User: A tyrosine sits on a loop of my target, a DinB superfamily protein from Corynebacterium. How does my 74-residue minibinder meet it?

Target: MNTTAFITDLADRAEFSLNQIRDFTPAEFNAHPQMHPNSAAWLLWHTGREMDAQLAALSDHEEVWTAEGFQKRFGLGELGDSFGYGHSQDEARSIQIEDQQGLTEYVRATIAEVKKRADQWEKKDWEEVIDTYNGEDITRAVRVTSLLIDAIEHLAQVNYIAGCKDFG

Starting binder: GRRRRYDKELIFFLKYELRRLEKGADPEKVYRMIERHARNYGKEERELVEKFKKDLTVESFEKLIEEMQELMRR

The two are predicted to dock like this:
């Protein structure tokens, strides 16, 4: 299995996990189970944002968030236009989105963009060092693997919340 | 937990904000975003960000990122 095929399989697994998320009511979607600052809405928003921002940096392309009109659709301001790294509890709670279908569409479009870009990359592109951290090289393959694994983890958290009976 | 994961997230975040500054974003908004983010880190990280406040240029930000990485190697 070549790298493109492996990455496409991971993206398909993320999409499968996304498609398993049930419909929440808006109150459930924005609830904070166990008083946790990260709601299902926050997790789904963050999932799309972290994939989108990281992928766009790899190809210097416009993020799906802006290019496909999701920024305007949600109107979340500067905090929503970021990706949630280092949110305080109040900042995380300020992310409130009633449009679960829109967020699902956004995450799906971002996964599709990952697959589209992966299909354009060959062995040399996957092996390219795209960043360094503490003298260690980070390849495109490692970065793309990481952003998909992070997405799968967050989507699993949303699906766990979907099974909860007490939202706070 | 694995500290390297959180260090990589901070460095990626700073590089993302540097790109915004390079593309003409308001330097004060860039500073506010990284200052807010730095509140979740230690005193030394916050002091480096406050040093950047004194000169909101691409060159100063590149130095901030370099110094932040050096701090993380300790």
């Amino acid at each position: 299995m070549n790298t493109t095929a492996f990455i496409t399989d991971l993206a398909d697994r993320a999409e499968f996990s996304l498609n398993q998320i049930r419909d929440f009511t808006p109150a459930e979607f924005n609830a904070h189970p166990q008083m946790h600052p990260n709601s299902a809405a926050w997790l789904l928003w963050h999932t799309g944002r972290e994939m989108d921002a990281q992928l766009a940096a790899l190809s210097d392309h416009e993020e799906v968030w802006t290019a496909e009109g999701f920024q305007k659709r949600f109107g979340l301001g500067e905090l929503g236009d970021s990706f949630g790294y280092g949110h305080s509890q109040d900042e995380a709670r300020s992310i409130q989105i009633e449009d679960q279908q829109g967020l699902t569409e956004y995450v799906r479009a971002t996964i599709a963009e990952v697959k589209k870009r992966a299909d354009q990359w060959e062995k040399k592109d996957w092996e390219e060092v795209i960043d360094t951290y503490n003298g260690e090289d980070i390849t495109r393959a490692v970065r793309v693997t990481s952003l998909l694994i992070d997405a799968i983890e967050h989507l699993a958290q949303v699906n766990y919340i979907a099974g909860c009976k007490d939202f706070g | 937990g694995r500290r390297r994961r959180y260090d990589k997230e901070l460095i990626f975040f700073l590089k993302y904000e540097l790109r915004r500054l390079e593309k003409g974003a308001d330097p004060e908004k860039v500073y506010r975003m990284i200052e807010r983010h730095a509140r979740n880190y230690g005193k030394e990280e916050r002091e480096l960000v406050e040093k950047f406040k004194k000169d909101l240029t691409v060159e100063s930000f590149e130095k901030l990122i370099e110094e932040m990485q050096e701090l993380m190697r300790r």

Reply: Binder E9 and H37 rest against that tyrosine, target Y85. The binder's first helix also reaches target F83 and Y133. All structures and outcomes here are computed estimates, not measurements. Each trial is compared with the template, the best design so far.

User: Binder E9 touches target Y85, I11 touches Y133, and R73 grazes N134. Does binding get worse or better with E9L/I11V/R73L?

Reply: Most likely neither, so the template stays. The binder shifts, bringing L9 against target D131 and Y133, while V11 and L73 barely reach the target. New contacts may offset lost hydrogen bonds to target Y85 and G86.

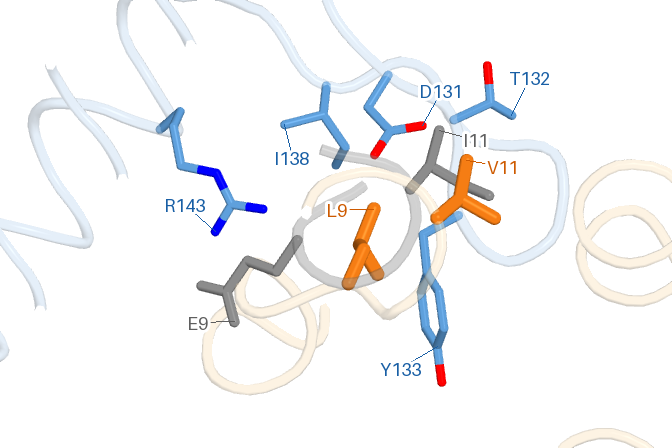
E9L/I11V near target D131 and Y133, with old side chains gray, new ones orange and target residues blue. Only one of the repeated predictions is pictured each time, with dashes for its possible hydrogen bonds; the description keeps to bonds found in a majority of the models.

User: Binder E9 lies against target Y85, and Y41 has no steady partner. Does E9M/Y41H tighten or loosen the modelled complex?

Reply: It tightens it, becoming the template. H41 hydrogen-bonds to target Y85, and M9 brushes E50 and Y85. The new bond may help, as may removing a negative charge near target E50.

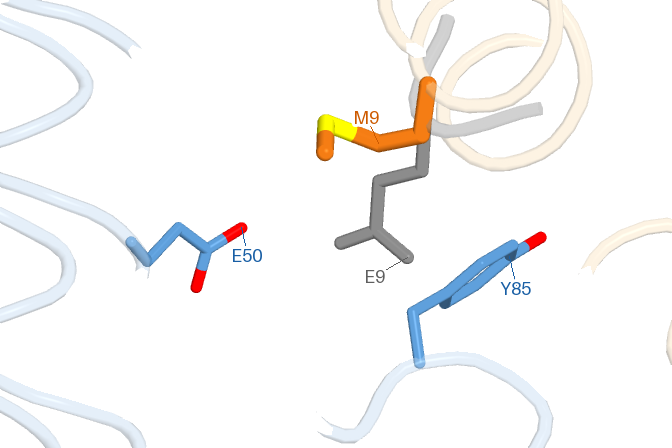
E9M beside target E50 and Y85.

User: Binder R36 touches target L79 and pairs with E91, while H37 contacts Y85. Should R36Y/H37L be avoided?

Reply: Yes, predicted binding drops. Y36 hydrogen-bonds to target H87 and E91, and L37 still meets Y85. Those bonds may not replace arginine's charge on this acidic patch.

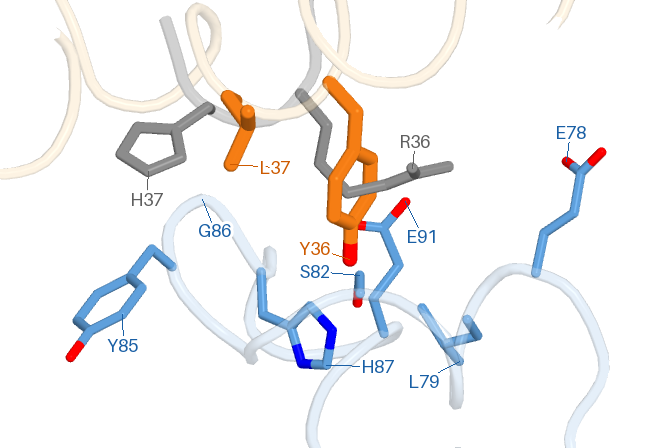
R36Y/H37L near target Y85, H87 and E91.

User: Binder R19 contacts target A57 and D60, and R32 pairs with E78. Can I order R19Y/R32Q without worrying about losing binding?

Reply: No, binding likely drops sharply. No reliable bound arrangement emerges. Removing two salt bridges at once is a plausible cause.

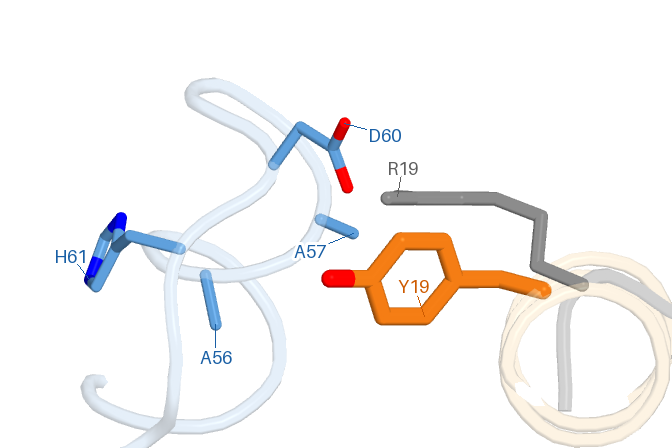
R19Y near target A57 and D60.

User: Binder K29 contacts target E78 and D81, R32 pairs with E78, and R73 grazes N134. Is K29P/R32Y/R73I an upgrade?

Reply: No, a predicted downgrade. The binder shifts: P29 barely reaches target E78, Y32 has no partner, and I73 meets N134. Lost charge pairing or proline's strain on the helix could be responsible.

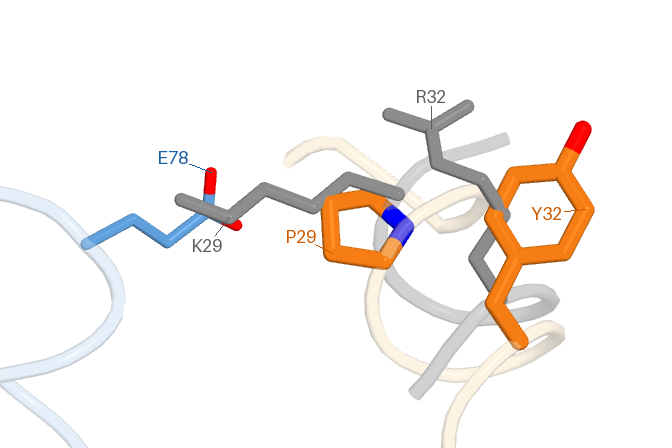
K29P/R32Y near target E78.

User: Binder F12 nestles among target Q54, A57, F83 and R143, while R73 grazes N134. Is binding worse or better with F12H/R73Q?

Reply: Much worse, most likely, with no dependable complex. I suspect the smaller, polar histidine fills F12's pocket poorly, since R73 has little contact to lose.

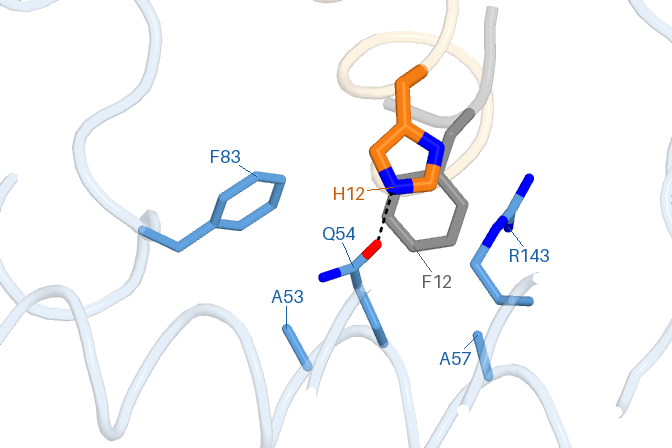
F12H among target Q54, A57, F83 and R143.

User: Binder K15 pairs with target D131, and R19 with D60. Does K15P/R19D tighten or loosen the modelled complex?

Reply: It loosens it greatly, leaving the binder's placement uncertain. Proline probably disrupts the first helix, and aspartate would repel target D60.

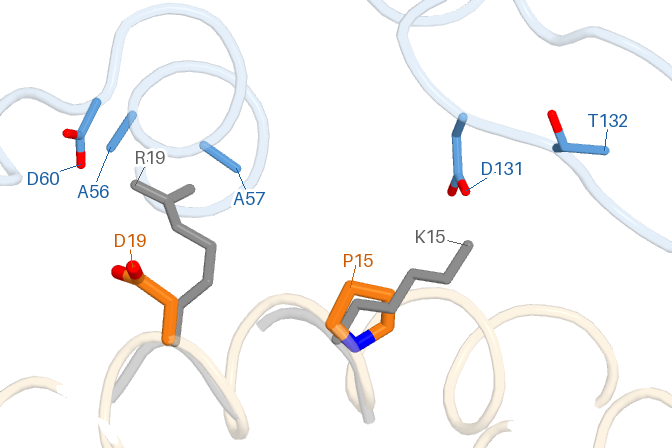
K15P/R19D near target D60 and D131.

User: Binder H37 and N40 both rest on target Y85. Should H37A/N40D be avoided?

Reply: As a pair, yes: predicted binding falls. A37 retains the Y85 contact, but D40 only skims target G86. Adding negative charge near an acidic surface may be the cost.

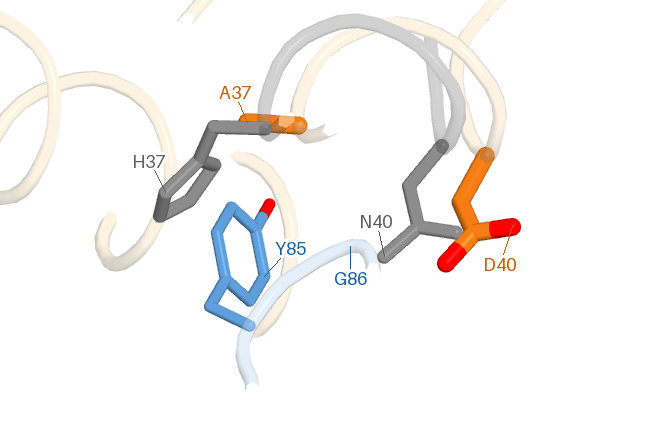
H37A/N40D beside target Y85 and G86.

User: Binder K8 lies on target Y133, while Y16 touches A53 and F83 and hydrogen-bonds to E63. Is K8D/Y16L safe to order?

Reply: No, binding likely drops. The binder shifts, with D8 grazing target Y85 and L16 meeting A57. Leucine lacks tyrosine's ring and hydroxyl, and aspartate lacks lysine's reach, so either could matter.

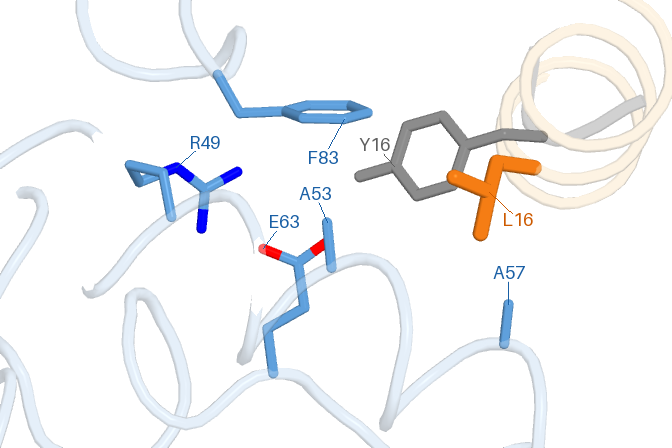
Y16L near target A53, A57, E63 and F83.

User: Binder D7 touches and hydrogen-bonds to target Y133. Is D7E an upgrade?

Reply: Yes, a predicted upgrade, and the new template. E7 keeps both interactions, while binder Q69, M72 and R73 gain contacts at target Y133 and N134. The extra methylene may let the fourth helix settle closer.

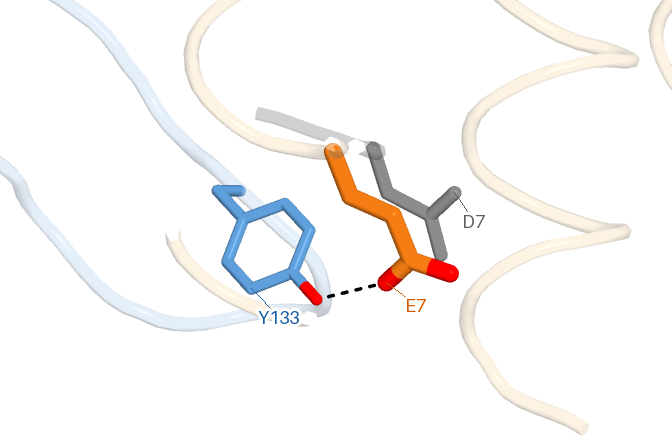
D7E beside target Y133.

User: Binder R5 pairs with target D150 and E153, while K8 touches Y133 and I138 and pairs with E136. Does R5H/K8R make binding worse or better?

Reply: Worse, most likely. H5 barely reaches target D150, and R8 keeps the packing without the E136 pairing. The missing salt bridges probably explain it.

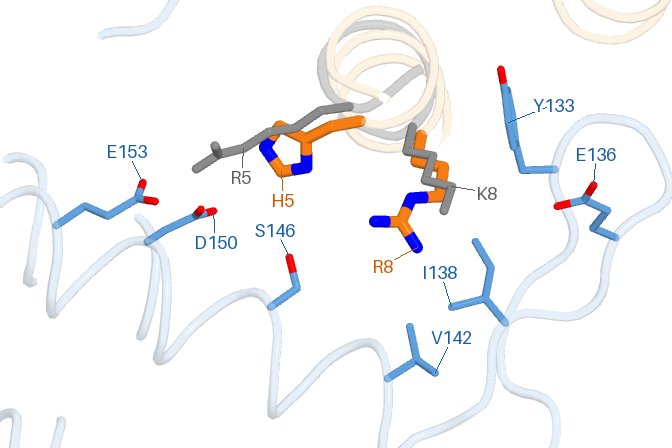
R5H/K8R near target Y133, E136, D150 and E153.

User: Binder K29 touches target E78, and R39 pairs with E91. Does K29H/R39Q tighten or loosen the complex?

Reply: Neither; predicted binding is about the same, and the template stays. The binder shifts and H29 hydrogen-bonds to target E91, perhaps compensating as Q39 loses contact.

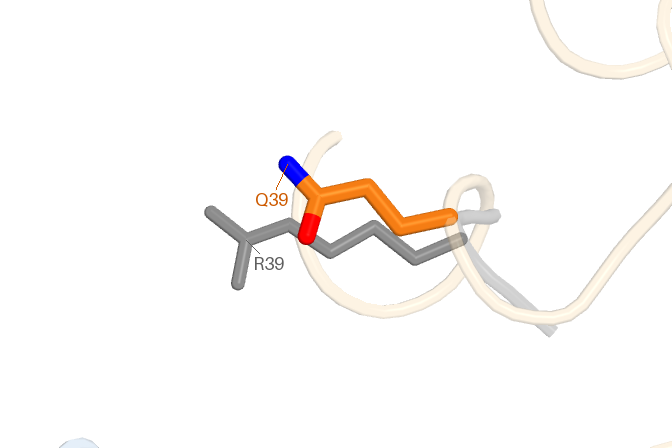
R39Q, with no target residue near enough to draw.

User: Binder E7 hydrogen-bonds to target Y133, and H37 contacts Y85. Should E7N/H37T be avoided?

Reply: Yes, predicted binding drops steeply. Both residues still touch their tyrosines, but N7 lacks the hydrogen bond, and binder R4, R39 and Q69 lose interactions. Threonine's poor fit in helices may add to the damage.

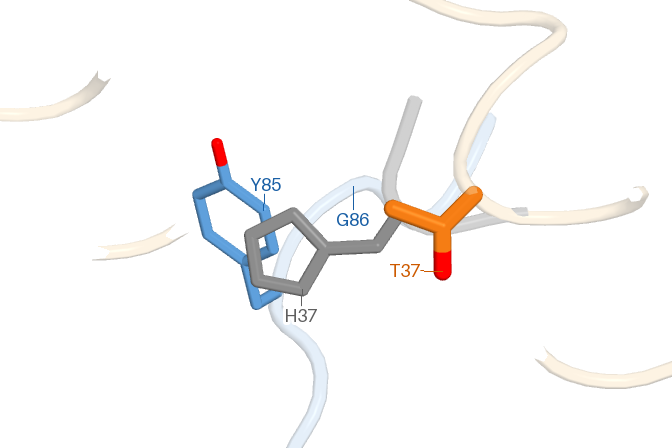
H37T beside target Y85 and G86.

User: Binder K29 touches target E78, and M72 touches Y133. Can I order K29E/M72F without losing binding?

Reply: Yes, binding should improve, and this becomes the template. F72 lies against target Y133, and its backbone hydrogen-bonds to N134. E29 puts a like charge beside target E78, so aromatic packing seems the likelier benefit, though neither substitution is tried alone.

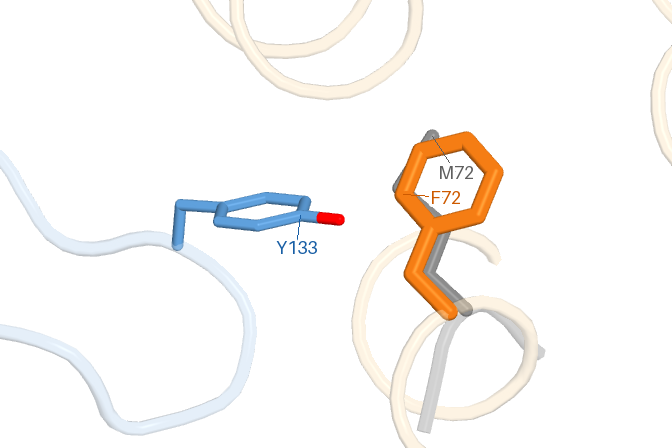
M72F beside target Y133.

User: Binder Y16 contacts target A53, E63 and F83, while Q69 hydrogen-bonds to the backbone of T132 and N134. Is Y16H/Q69I an upgrade?

Reply: No, a large predicted downgrade, without a trustworthy bound structure. Histidine may be too short to bridge target F83 and E63, and isoleucine's side chain cannot hydrogen-bond.

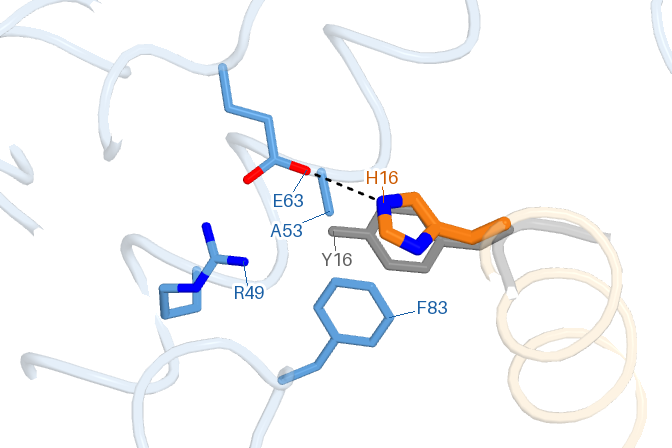
Y16H near target A53, E63 and F83.

User: Binder R74 has no steady target contact. Is binding worse or better with R74Q?

Reply: Most likely neither, so the template stays. Q74 also lacks a partner, which probably explains the indifference.

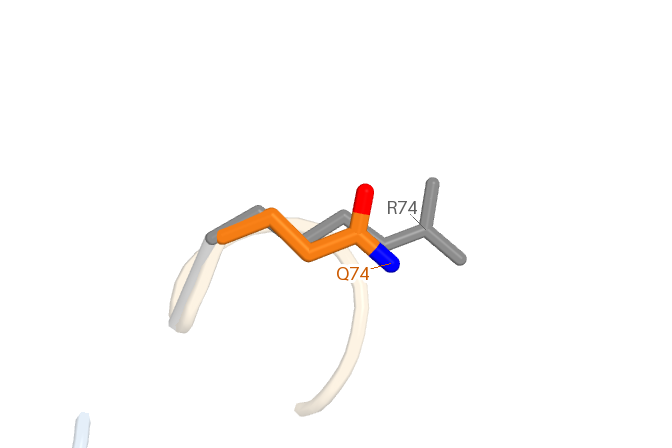
R74Q, with no target residue close enough to show.

User: Binder Y6 grazes target Y85, F13 touches F83, and H37 touches Y85. Does Y6D/F13I/H37A tighten or loosen the modelled complex?

Reply: It tightens it, and all three carry forward. Target Y85 now hydrogen-bonds with D6's backbone and binder H41, and touches I13 and A37; I13 also keeps F83. Smaller side chains may let Y85 nestle deeper. H37A also appeared in the weaker N40D pair, so its effect may depend on its neighbours.

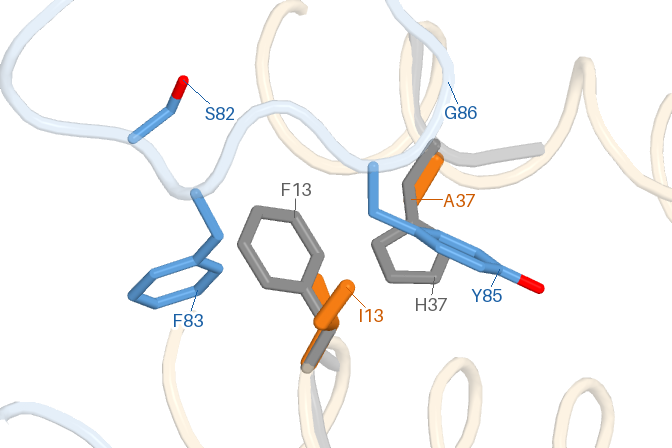
F13I/H37A around target F83 and Y85.

User: Binder R19 grazes target A57, while R36 pairs with E78 and E91 and touches L79, G86 and H87. Should R19M/R36S be avoided?

Reply: Yes, predicted binding drops. M19 has no steady contact, and S36 makes just a hydrogen bond to target G86's backbone. Losing R36's reach and charge is the likelier cause.

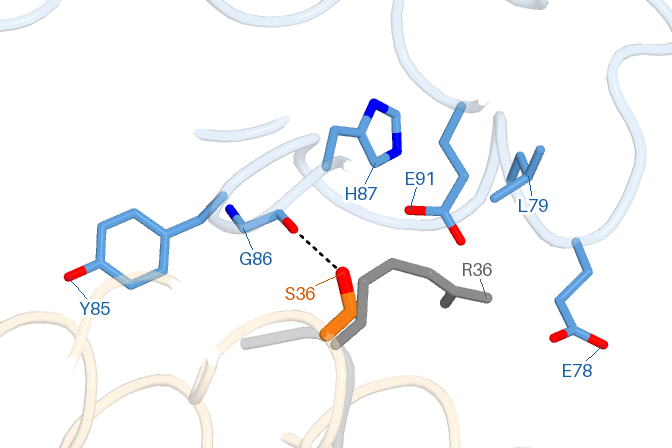
R36S near target E78, G86 and E91.

User: Which design comes out best?

Reply: The one carrying Y6D/D7E/E9M/F13I/K29E/H37A/Y41H/M72F. It has a confidently modelled interface and is predicted to bind far better than the start.

Final binder: GRRRRDEKMLIFILKYELRRLEKGADPEEVYRMIERAARNHGKEERELVEKFKKDLTVESFEKLIEEMQELFRR

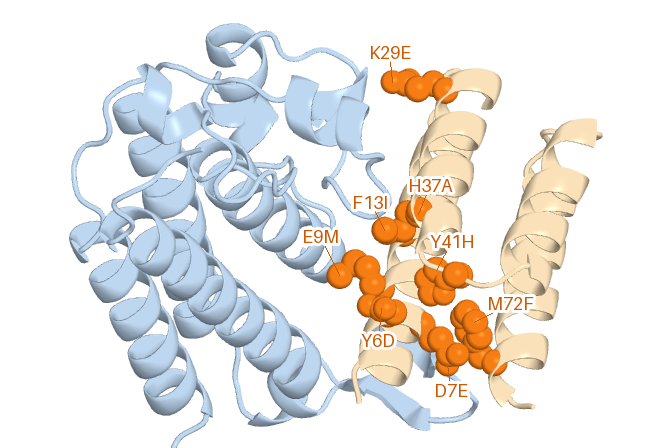
The final complex, with the target pale blue, the binder pale orange and side chains that differ from the start as orange spheres.

User: What does this target want from a binder?

Reply: The predictions favor enclosing its two tyrosines. Target Y85 suits compact binder residues D6, I13 and A37, with M9 and N40 alongside and H41 supplying a hydrogen bond. Target Y133 suits hydrogen-bonding E7, long K8 and aromatic F72. Between them, binder F12 and Y16 provide large rings near target A53, A57 and F83.

The acidic rim favors positive binder side chains: R5 for target E153, K15 for D131, and R32 and R36 for E78 and E91. Binder positions 29 and 74 seem more tolerant.

The predictions argue against shrinking binder F12 or Y16, stripping those positive charges, or putting proline in the contact helices. Most substitutions come in groups, so their individual roles remain inferences.